# An antibody interface on a VapC family toxin

The target is a VapC family toxin from a *Deinococcus* type II toxin-antitoxin system. The site spans several helices and their adjoining loops, and the binder is an antibody Fv, numbered sequentially along each chain.

Target sequence: MSNLVIVDSDVWSEGFRKVQGEPTPHLLMLRQLVTEGRVQMLGCIRQEVLQGLKSAATFERIRDQLQAFPDVALTERDYERAAKFFNLCRSKGIQGSSTDFLICASSVSYGLPVLTKDKDFDLYAQHLPLQLVKV

Starting binder: VH: EVQLVQSGGDLVQPGGSLRLSCAVSGFTLSRYMMTWVRQAPGRGLEWVSLIVIFDYTLYADSVKGRFTISRDNSKNTLYLQMNSLRVEDTAVYYCARNSGGGSRGVPFQYWGQGTLVTVSS VL: DIQMTQSPSALSASVGDRVTITCQASQDLSNFLNWYQQKPGKAPKLLIYDASNLQTGVPSRFSGGGSGTDFTFTISSLQPEDIATYYCHQIRNNKVTFGQGTKVELK

Predicted starting complex, target first:
């Protein structure tokens, strides 16, 4: 499915937040992707969105909405690729979280671009075959 | 089994207001994008409004500022509040369930039965 | 705004004929185009989604194809119950548009 996009947790969290002000271009893109049925969820992104929620009522409400977005399964090879990407970026002085590199590995494995607000992904893309959505 | 049961259609005067209801069963309303589509007599289908997750809403230009889509998830009911009605708003209004936004959703798979709104003096 | 143009606006065909309807979009839709059948007095019914996927329970004489801006809908052998108006539909770029419709009648 070449039309799908992986959406990072920072964009999802903006979408669920009742925050004043104009939506970012990233949130506008997420809304468009949702209306077009083009969102690919990952288990690690689902976890990050939900683990940031303090109340049980909010957790349940958002979990229910996220059930509209099935995960794609990761394999042993995907986790190994994430580790290789982590080590490669570290050798270039670029630090990132384990979740960041699971996202990168998933993006490469499935050929899907990533929508994220995190500028560290621009650094990863200098050394990884990562595609980023331009907003 | 998925069902969308509509109500609220009526004859109203120009400038008037009306609220349409779409009661759903067989699915959790908050997990899906929901839409209103209308069809004027003898005419084609025209999209009216869409509500997605985050309670984000979209409207056709012809109804912006006059119509409001909303939902009450505790009652499993979708609404369309129509204000400042015009003769050109006369149509059969359908509610429809869109996908949840993931790649495996089927767009506009389920439709309500339609309800007639007539705007005339 | 995305314009959707169906051709023809109406057609007459005999039972058993192959019927082809086209839908042209003003912008690239990739494969995000759907086809609906509507019979008089009834809600529309989804037949084809994402250009070529046949909805469950829809007879195999219905098919769809194309991508980008040019799409086709085909009934391989018209049956009397296929008399209806057919619409293409898209929801790309936060815009929802239906084609004008194609009325299919028996000769």
């Amino acid at each position: 499915m070449s039309n799908l996009v992986i959406v990072d947790s920072d964009v999802w969290s903006e979408g669920f937040r009742k925050v004043q002000g104009e939506p970012t271009p990233h949130l506008l893109m997420l809304r468009q992707l949702v209306t077009e049925g083009r969102v690919q969820m990952l288990g690690c992104i689902r976890q990050e969105v939900l683990q940031g929620l303090k109340s049980a009522a909010t957790f349940e409400r958002i979990r229910d909405q996220l059930q509209a977005f099935p995960d794609v399964a990761l394999t042993e090879r995907d986790y190994e690729r994430a580790a290789k990407f982590f080590n490669l970026c570290r050798s270039k002085g670029i630090q990132g979280s384990s979740t960041d590199f699971l996202i990168c590995a998933s993006s490469v494995s499935y050929g899907l671009p990533v929508l994220t607000k995190d500028k560290d992904f621009d650094l990863y893309a200098q050394h990884l075959p990562l595609q980023l959505v331009k907003v | 089994e998925v069902q969308l049961v509509q109500s609220g259609g009526d004859l109203v005067q120009p400038g008037g207001s009306l609220r349409l209801s779409c009661a759903v069963s067989g699915f959790t309303l908050s997990r899906y994008m929901m839409t209103w589509v209308r069809q004027a007599p003898g005419r084609g289908l025209e999209w009216v409004s869409l509500i997605v997750i985050f309670d984000y809403t979209l409207y056709a230009d012809s109804v912006k500022g006059r119509f409001t889509i909303s939902r009450d998830n505790s009652k499993n009911t979708l609404y369309l509040q129509m204000n400042s009605l015009r003769v050109e708003d006369t149509a059969v209004y359908y509610c429809a369930r869109n996908s949840g936004g993931g790649s495996r959703g089927v767009p506009f798979q389920y439709w309500g039965q339609g309800t007639l709104v007539t705007v005339s003096s | 705004d995305i314009q959707m143009t169906q051709s023809p606006s109406a057609l007459s065909a005999s039972v058993g004929d192959r019927v082809t309807i086209t839908c042209q979009a003003s912008q690239d839709l990739s494969n995000f185009l759907n086809w609906y059948q509507q019979k008089p007095g009834k809600a529309p019914k989804l037949l084809i989604y994402d250009a070529s996927n046949l909805q469950t329970g829809v007879p195999s004489r219905f098919s769809g194809g194309g991508s980008g801006t040019d799409f086709t809908f085909t009934i391989s052998s018209l049956q009397p119950e296929d008399i209806a108006t057919y619409y293409c539909h898209q929801i790309r770029n936060n815009k929802v548009t239906f084609g004008q419709g194609t009325k299919v009648e028996l000769k």

All structures and outcomes here are computed rather than measured, so real binding may differ. Each trial edits the incumbent, the best design so far, and is compared with it.

## CDR-H3 and its neighbors

Trial 1 combines heavy-chain Leu50→Phe + heavy-chain Gly102→Glu + light-chain Arg92→Gln. Leu50 rests on target Thr35, Gly102 grazes target Gly37, Val39, Ala68 and Phe69, and Arg92 forms a salt bridge with target Glu36 while lying near the like-charged target Arg38.

The modelled interface deteriorates, and the starting design stays. Phe50 still meets Thr35, but Glu102 finds no steady partner and Gln92 only brushes Glu36. Losing the salt bridge may contribute, though the edits cannot be separated.

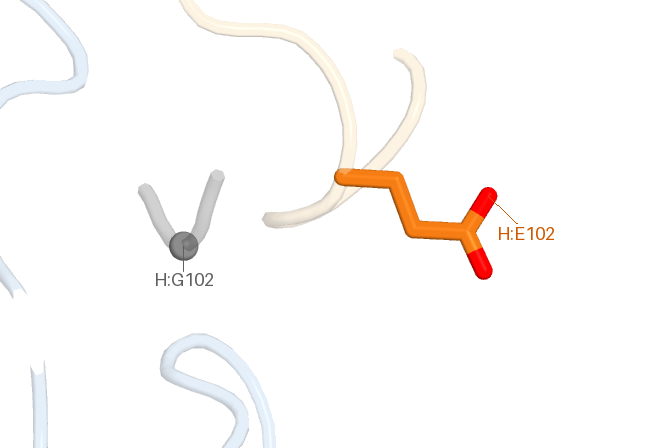
Heavy-chain Gly102→Glu, with the old binder laid onto the new pose and no target residue near enough to draw; close-ups show old side chains in gray, new ones in orange and target residues in blue. Only one of the repeated predictions is pictured each time, with dashes for its possible hydrogen bonds; some don't hold up in repeat predictions, and the text doesn't count them.

Trial 2 makes heavy-chain Gly101→Asn, where glycine lightly touches target Leu33, Val34, Gly37 to Val39, and Phe69.

The variant is predicted to bind more tightly and becomes the incumbent. Asn101 merely grazes target Ala68 and Pro70, so contacts do not explain the gain. Replacing a glycine may restrain this flexible loop.

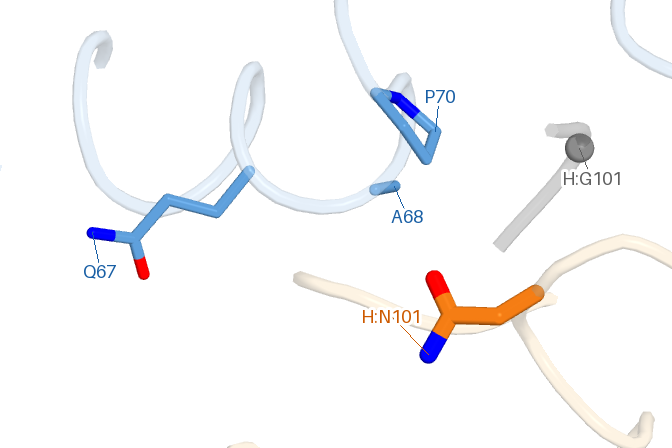
Heavy-chain Gly101→Asn near target Gln67, Ala68 and Pro70, with the old binder laid onto the new pose.

## The three heavy-chain loops

Trial 3 makes heavy-chain Arg31→Pro + Ile53→Val + Gly102→Leu. Arg31 lies against target Asp64 and Gln67, hydrogen bonding to the latter. Ile53 contacts target Phe16, Val34, Gln65 and Phe69, while Gly102 has no steady contact.

The modelled interaction gets stronger, and all three edits are kept. Pro31 sits against target Gln65, Gln67 and Ala68, and Val53 retains isoleucine's partners. Leu102 packs against target Ala68 and Phe69 and makes a main-chain hydrogen bond with Ala68. Added nonpolar burial is a plausible reason, but no single edit can take the credit.

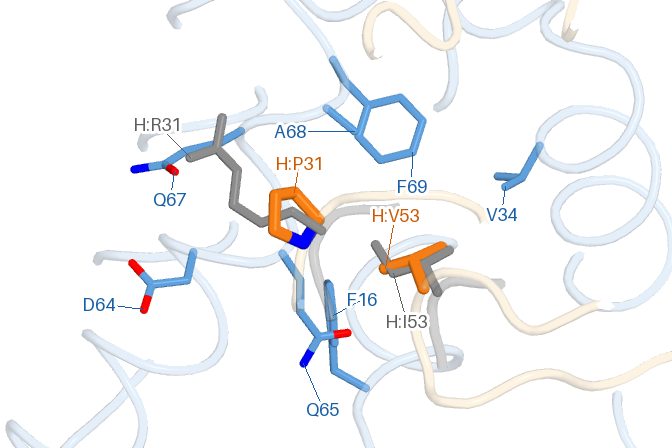
Heavy-chain Ile53→Val + Arg31→Pro among target Phe16, Val34, Asp64, Gln65, Gln67, Ala68 and Phe69.

Trial 4 makes heavy-chain Ser30→Ala + Phe54→Met + Tyr56→Phe. Ser30 skims target Arg61, Asp64 and Gln65. Phe54 occupies a patch formed by target Trp12, Gly15, Phe16 and Leu30, with its backbone bonded to target Gln65. Tyr56 lies on target Arg31 and Thr35.

This combination scores above the incumbent and replaces it. Ala30 now packs against Asp64, and Met54 and Phe56 keep their predecessors' contacts, although heavy-chain Val53 loses target Val34. Flexible methionine may fit the hydrophobic patch more comfortably, but the largely unchanged contacts leave the cause open.

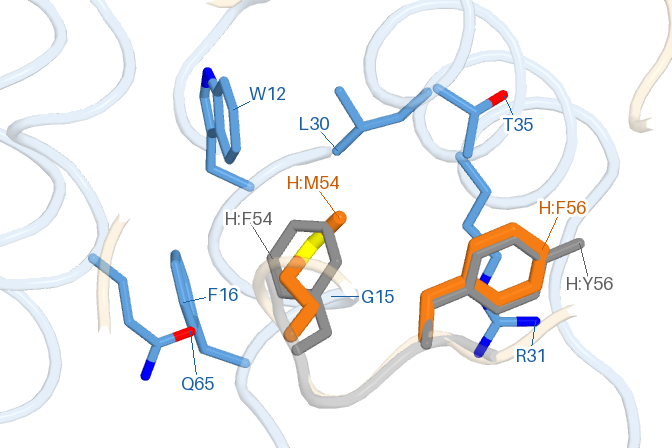
Heavy-chain Phe54→Met + Tyr56→Phe beside target Trp12, Gly15, Phe16, Leu30, Arg31, Thr35 and Gln65.

## Heavy- and light-chain loops together

Trial 5 combines heavy-chain Phe56→Ser + heavy-chain Leu102→Val + light-chain Asn94→Leu. Phe56 covers target Arg31 and Thr35, and Asn94 grazes target Gln32, Thr35 and Glu36. In the incumbent, Leu102 packs against target Ala68 and Phe69 and forms main-chain hydrogen bonds with target Arg38, Val39 and Ala68.

The variant scores far below the incumbent and is dropped. The model cannot place it reliably, so its contacts are unknown. Shrinking two packing side chains at once may remove too much support.

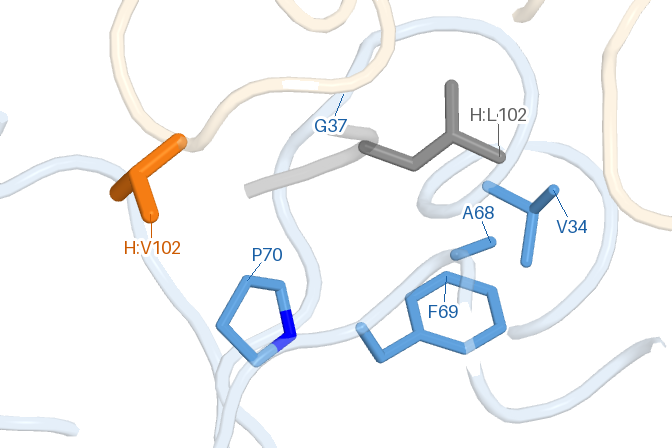
Heavy-chain Leu102→Val, laid onto the earlier pose, near target Val34, Gly37, Ala68, Phe69 and Pro70.

Trial 6 combines heavy-chain Ala30→Gln + heavy-chain Leu102→Phe + light-chain Asp50→Ile. Ala30 touches target Asp64, Leu102 sits on target Ala68 and Phe69, and Asp50 has no steady partner.

The modelled interface is essentially unchanged, and the incumbent stays. Phe102 preserves leucine's packing and backbone bonds and also reaches target Val34. Gln30 makes only glancing contact, and Ile50 none that lasts. An aromatic ring seems to fit at 102, although gains and losses could be cancelling.

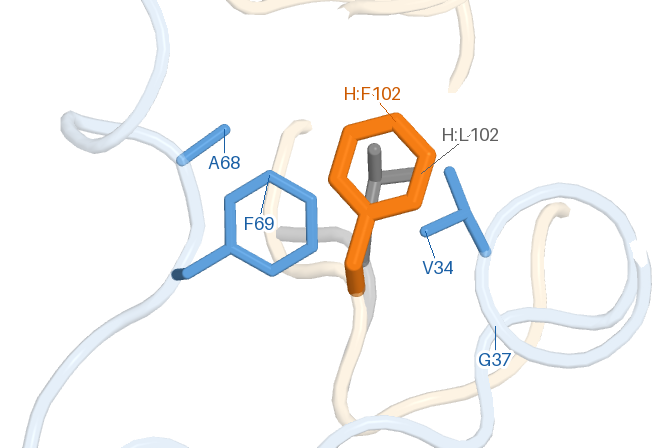
Heavy-chain Leu102→Phe with target Val34, Gly37, Ala68 and Phe69.

## The target helix around Gln65

Trial 7 makes heavy-chain Val53→Ser, where valine nestles against target Gln65 and Phe69.

The change is computed to be strongly unfavorable and is discarded. Ser53 still touches Phe69 and gains a hydrogen bond to the Gln65 backbone, while heavy-chain Phe56 shifts from target Thr35 to Val34. One polar bond apparently cannot replace a branched hydrophobic side chain here.

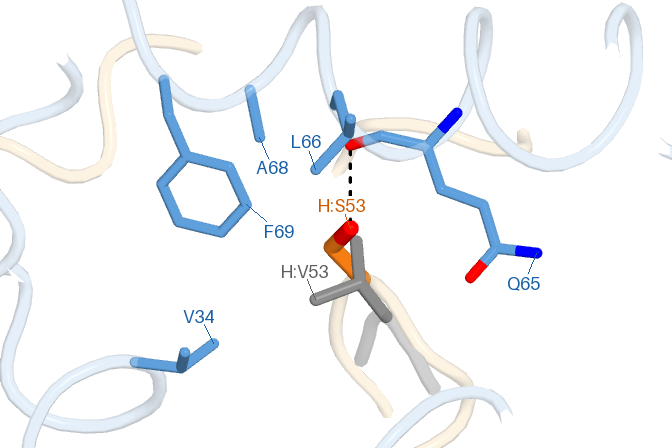
Heavy-chain Val53→Ser among target Val34, Gln65, Leu66, Ala68 and Phe69.

Trial 8 makes heavy-chain Pro31→Asn, replacing a ring that rests on target Gln67 and Ala68.

Predicted binding is much weaker, so proline stays. Asn31 only skims the helix, heavy-chain Ala30 leaves target Asp64, and light-chain Asn93 loses its hydrogen bond to target Gln32. Proline probably supplies both a compact packing surface and a constrained backbone that positions its neighbor.

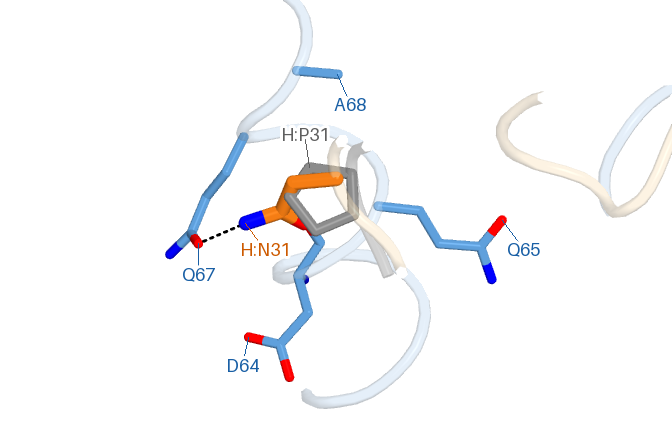
Heavy-chain Pro31→Asn beside target Asp64, Gln65, Gln67 and Ala68.

## CDR-H3 along the target loops

Trial 9 makes heavy-chain Gly100→Asn, at a position that just brushes target Gln67 and Ala68.

It scores level with the incumbent and is not adopted. Asn100 has no steady contact, suggesting that this side chain contributes little. Two hydrogen bonds disappear without evident cost: heavy-chain Leu102 to target Arg38, and light-chain Asn93 to target Gln32.

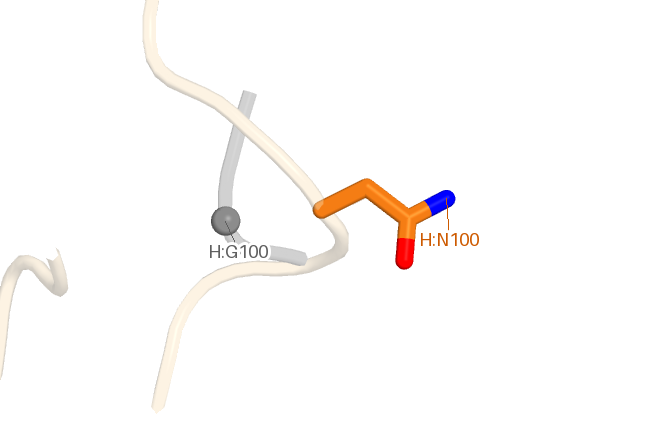
Heavy-chain Gly100→Asn, with no target residue near enough to draw.

Trial 10 makes heavy-chain Leu58→Ile + Leu102→Asp + Gly105→Tyr. Leu58 grazes target Thr35, Leu102 lies on target Ala68 and Phe69, and Gly105 skims target Glu36 and Gly37.

The modelled interface deteriorates sharply, and the edits are dropped. Ile58 remains marginal, while Tyr105 packs against Glu36 and Gly37 and bonds to the Thr35 backbone. Asp102 touches only target Pro70, having lost leucine's packing and backbone bonds. A carboxylate is costly to bury, which may outweigh the tyrosine's new contacts.

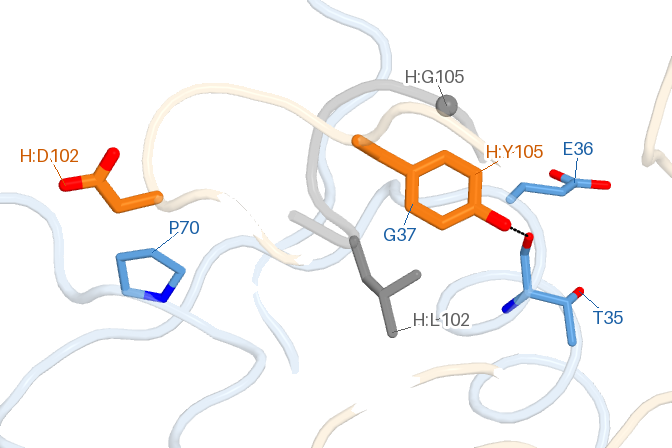
Heavy-chain Leu102→Asp + Gly105→Tyr near target Thr35, Glu36, Gly37 and Pro70, with the old binder laid onto the new pose.

Trial 11 makes heavy-chain Pro31→Asn + Leu102→Gly + Ser103→Ile. Pro31 and Leu102 flank target Ala68, also touching target Gln67 and Phe69 respectively, and Ser103 hydrogen bonds to the backbone of target Val39.

The variant falls far below the incumbent and is set aside. No dependable pose emerges. Asn31 is already computed to be very unfavorable alone, so the roles of the other edits remain uncertain.

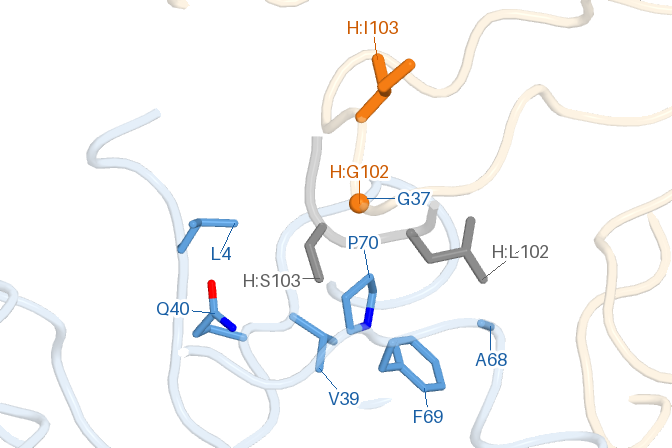
Heavy-chain Leu102→Gly + Ser103→Ile, laid onto the earlier pose, near target Leu4, Gly37, Val39, Gln40, Ala68, Phe69 and Pro70.

Trial 12 makes heavy-chain Leu102→Lys alone, changing the side chain that covers target Ala68 and Phe69.

The modelled interaction gets weaker, and leucine is retained. Lys102 has no steady contact, and heavy-chain Ser103 and Arg104 lose their bonds to the backbones of target Val39 and Gly37. The charged side chain probably prefers water, drawing the loop out of position.

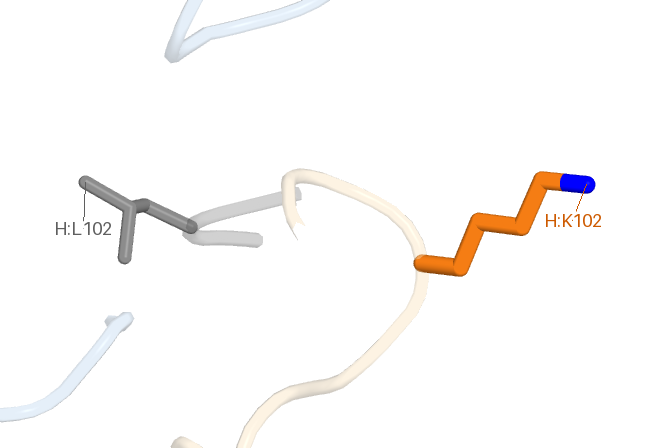
Heavy-chain Leu102→Lys, with the old binder laid onto the new pose and no target residue near enough to draw.

## Where CDR-H2 and CDR-H3 meet the target

Trial 13 makes heavy-chain Phe56→Glu + Asn101→Trp + Leu102→Phe. Phe56 lies across target Arg31 and Thr35, Asn101 now rests on target Pro70, and Leu102 meets target Ala68 and Phe69.

The set is computed to be highly unfavorable and is not kept. Glu56 gains a salt bridge with Arg31 but loses Thr35. Trp101 contacts target Gly37 and Ala68, while Phe102 touches only Pro70 and loses the backbone bonds. Since phenylalanine fits in trial 6, the neighboring tryptophan may be displacing it here.

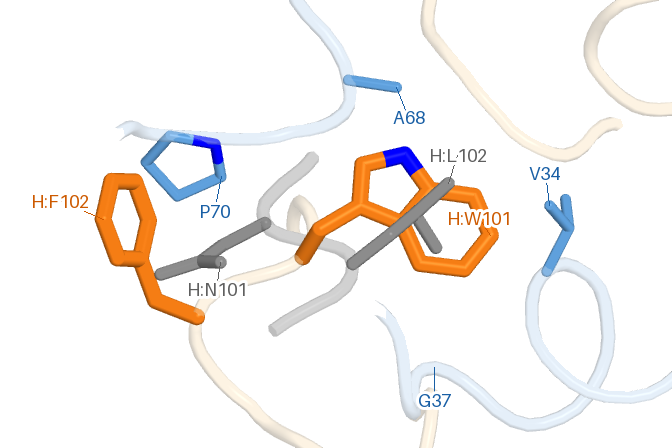
Heavy-chain Leu102→Phe + Asn101→Trp near target Val34, Gly37, Ala68 and Pro70, with the old binder laid onto the new pose.

Trial 14 combines heavy-chain Val53→Pro + heavy-chain Leu102→Ile + light-chain Asp50→Asn. Val53 contacts target Gln65 and Phe69, Leu102 contacts target Ala68 and Phe69, and Asp50 has no lasting contact.

The variant is predicted to bind more weakly, leaving the incumbent in place. Pro53 loses Gln65, and Asn50 remains unengaged. Ile102 keeps leucine's packing and adds target Val34, but of the backbone bonds from heavy-chain positions 102 to 104, only that to Ala68 survives. Proline's rigidity or isoleucine's branching near the backbone may distort the loops.

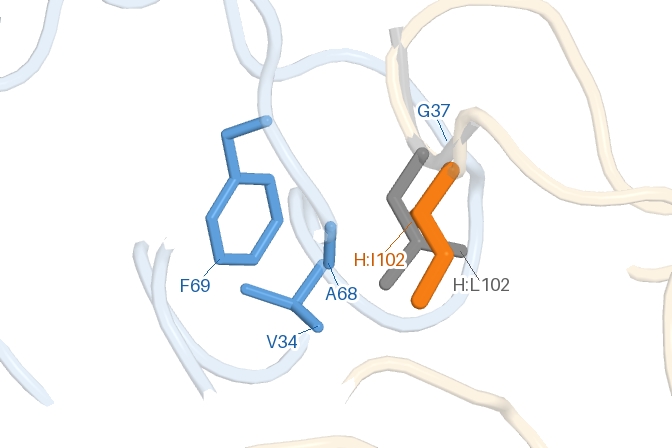
Heavy-chain Leu102→Ile with target Val34, Gly37, Ala68 and Phe69.

## The complete interface

The best design is the one from trial 4, carrying heavy-chain Ser30→Ala + Arg31→Pro + Ile53→Val + Phe54→Met + Tyr56→Phe + Gly101→Asn + Gly102→Leu. It scores far above the start, with a confidently predicted interface.

Final binder: VH: EVQLVQSGGDLVQPGGSLRLSCAVSGFTLAPYMMTWVRQAPGRGLEWVSLIVVMDFTLYADSVKGRFTISRDNSKNTLYLQMNSLRVEDTAVYYCARNSGNLSRGVPFQYWGQGTLVTVSS VL: DIQMTQSPSALSASVGDRVTITCQASQDLSNFLNWYQQKPGKAPKLLIYDASNLQTGVPSRFSGGGSGTDFTFTISSLQPEDIATYYCHQIRNNKVTFGQGTKVELK

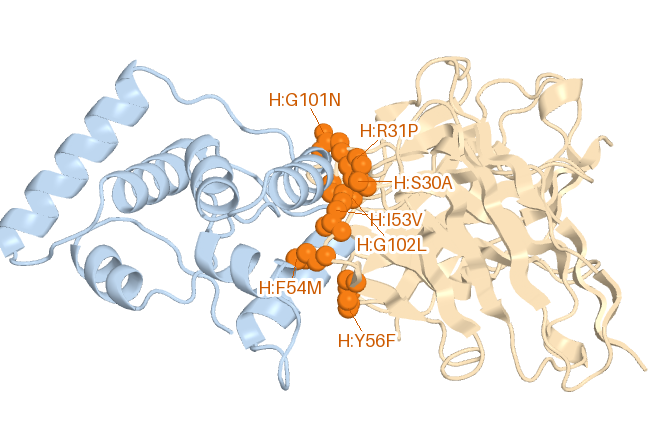
The final complex, with the target in pale blue, the binder in pale orange and side chains that differ from the start as orange spheres.

The predictions favor hydrophobic coverage of target Ala68 and Phe69 and the neighboring helix. Single edits support proline over asparagine at heavy-chain 31, valine over serine at 53, and leucine over lysine at 102, where phenylalanine can also fit. They favor asparagine over glycine at 101 as well. This arrangement lets CDR-H3 hydrogen bond along the backbone of target Gly37 to Val39.

With less direct evidence, the predictions favor heavy-chain Met54 on the target's Trp12 and Phe16 patch, an aromatic ring at heavy-chain 56 over target Arg31 and Thr35, and light-chain Arg92 paired with target Glu36. They argue against charge at heavy-chain 102, possibly against bulk at 101, and against giving up nonpolar packing for an isolated hydrogen bond or salt bridge.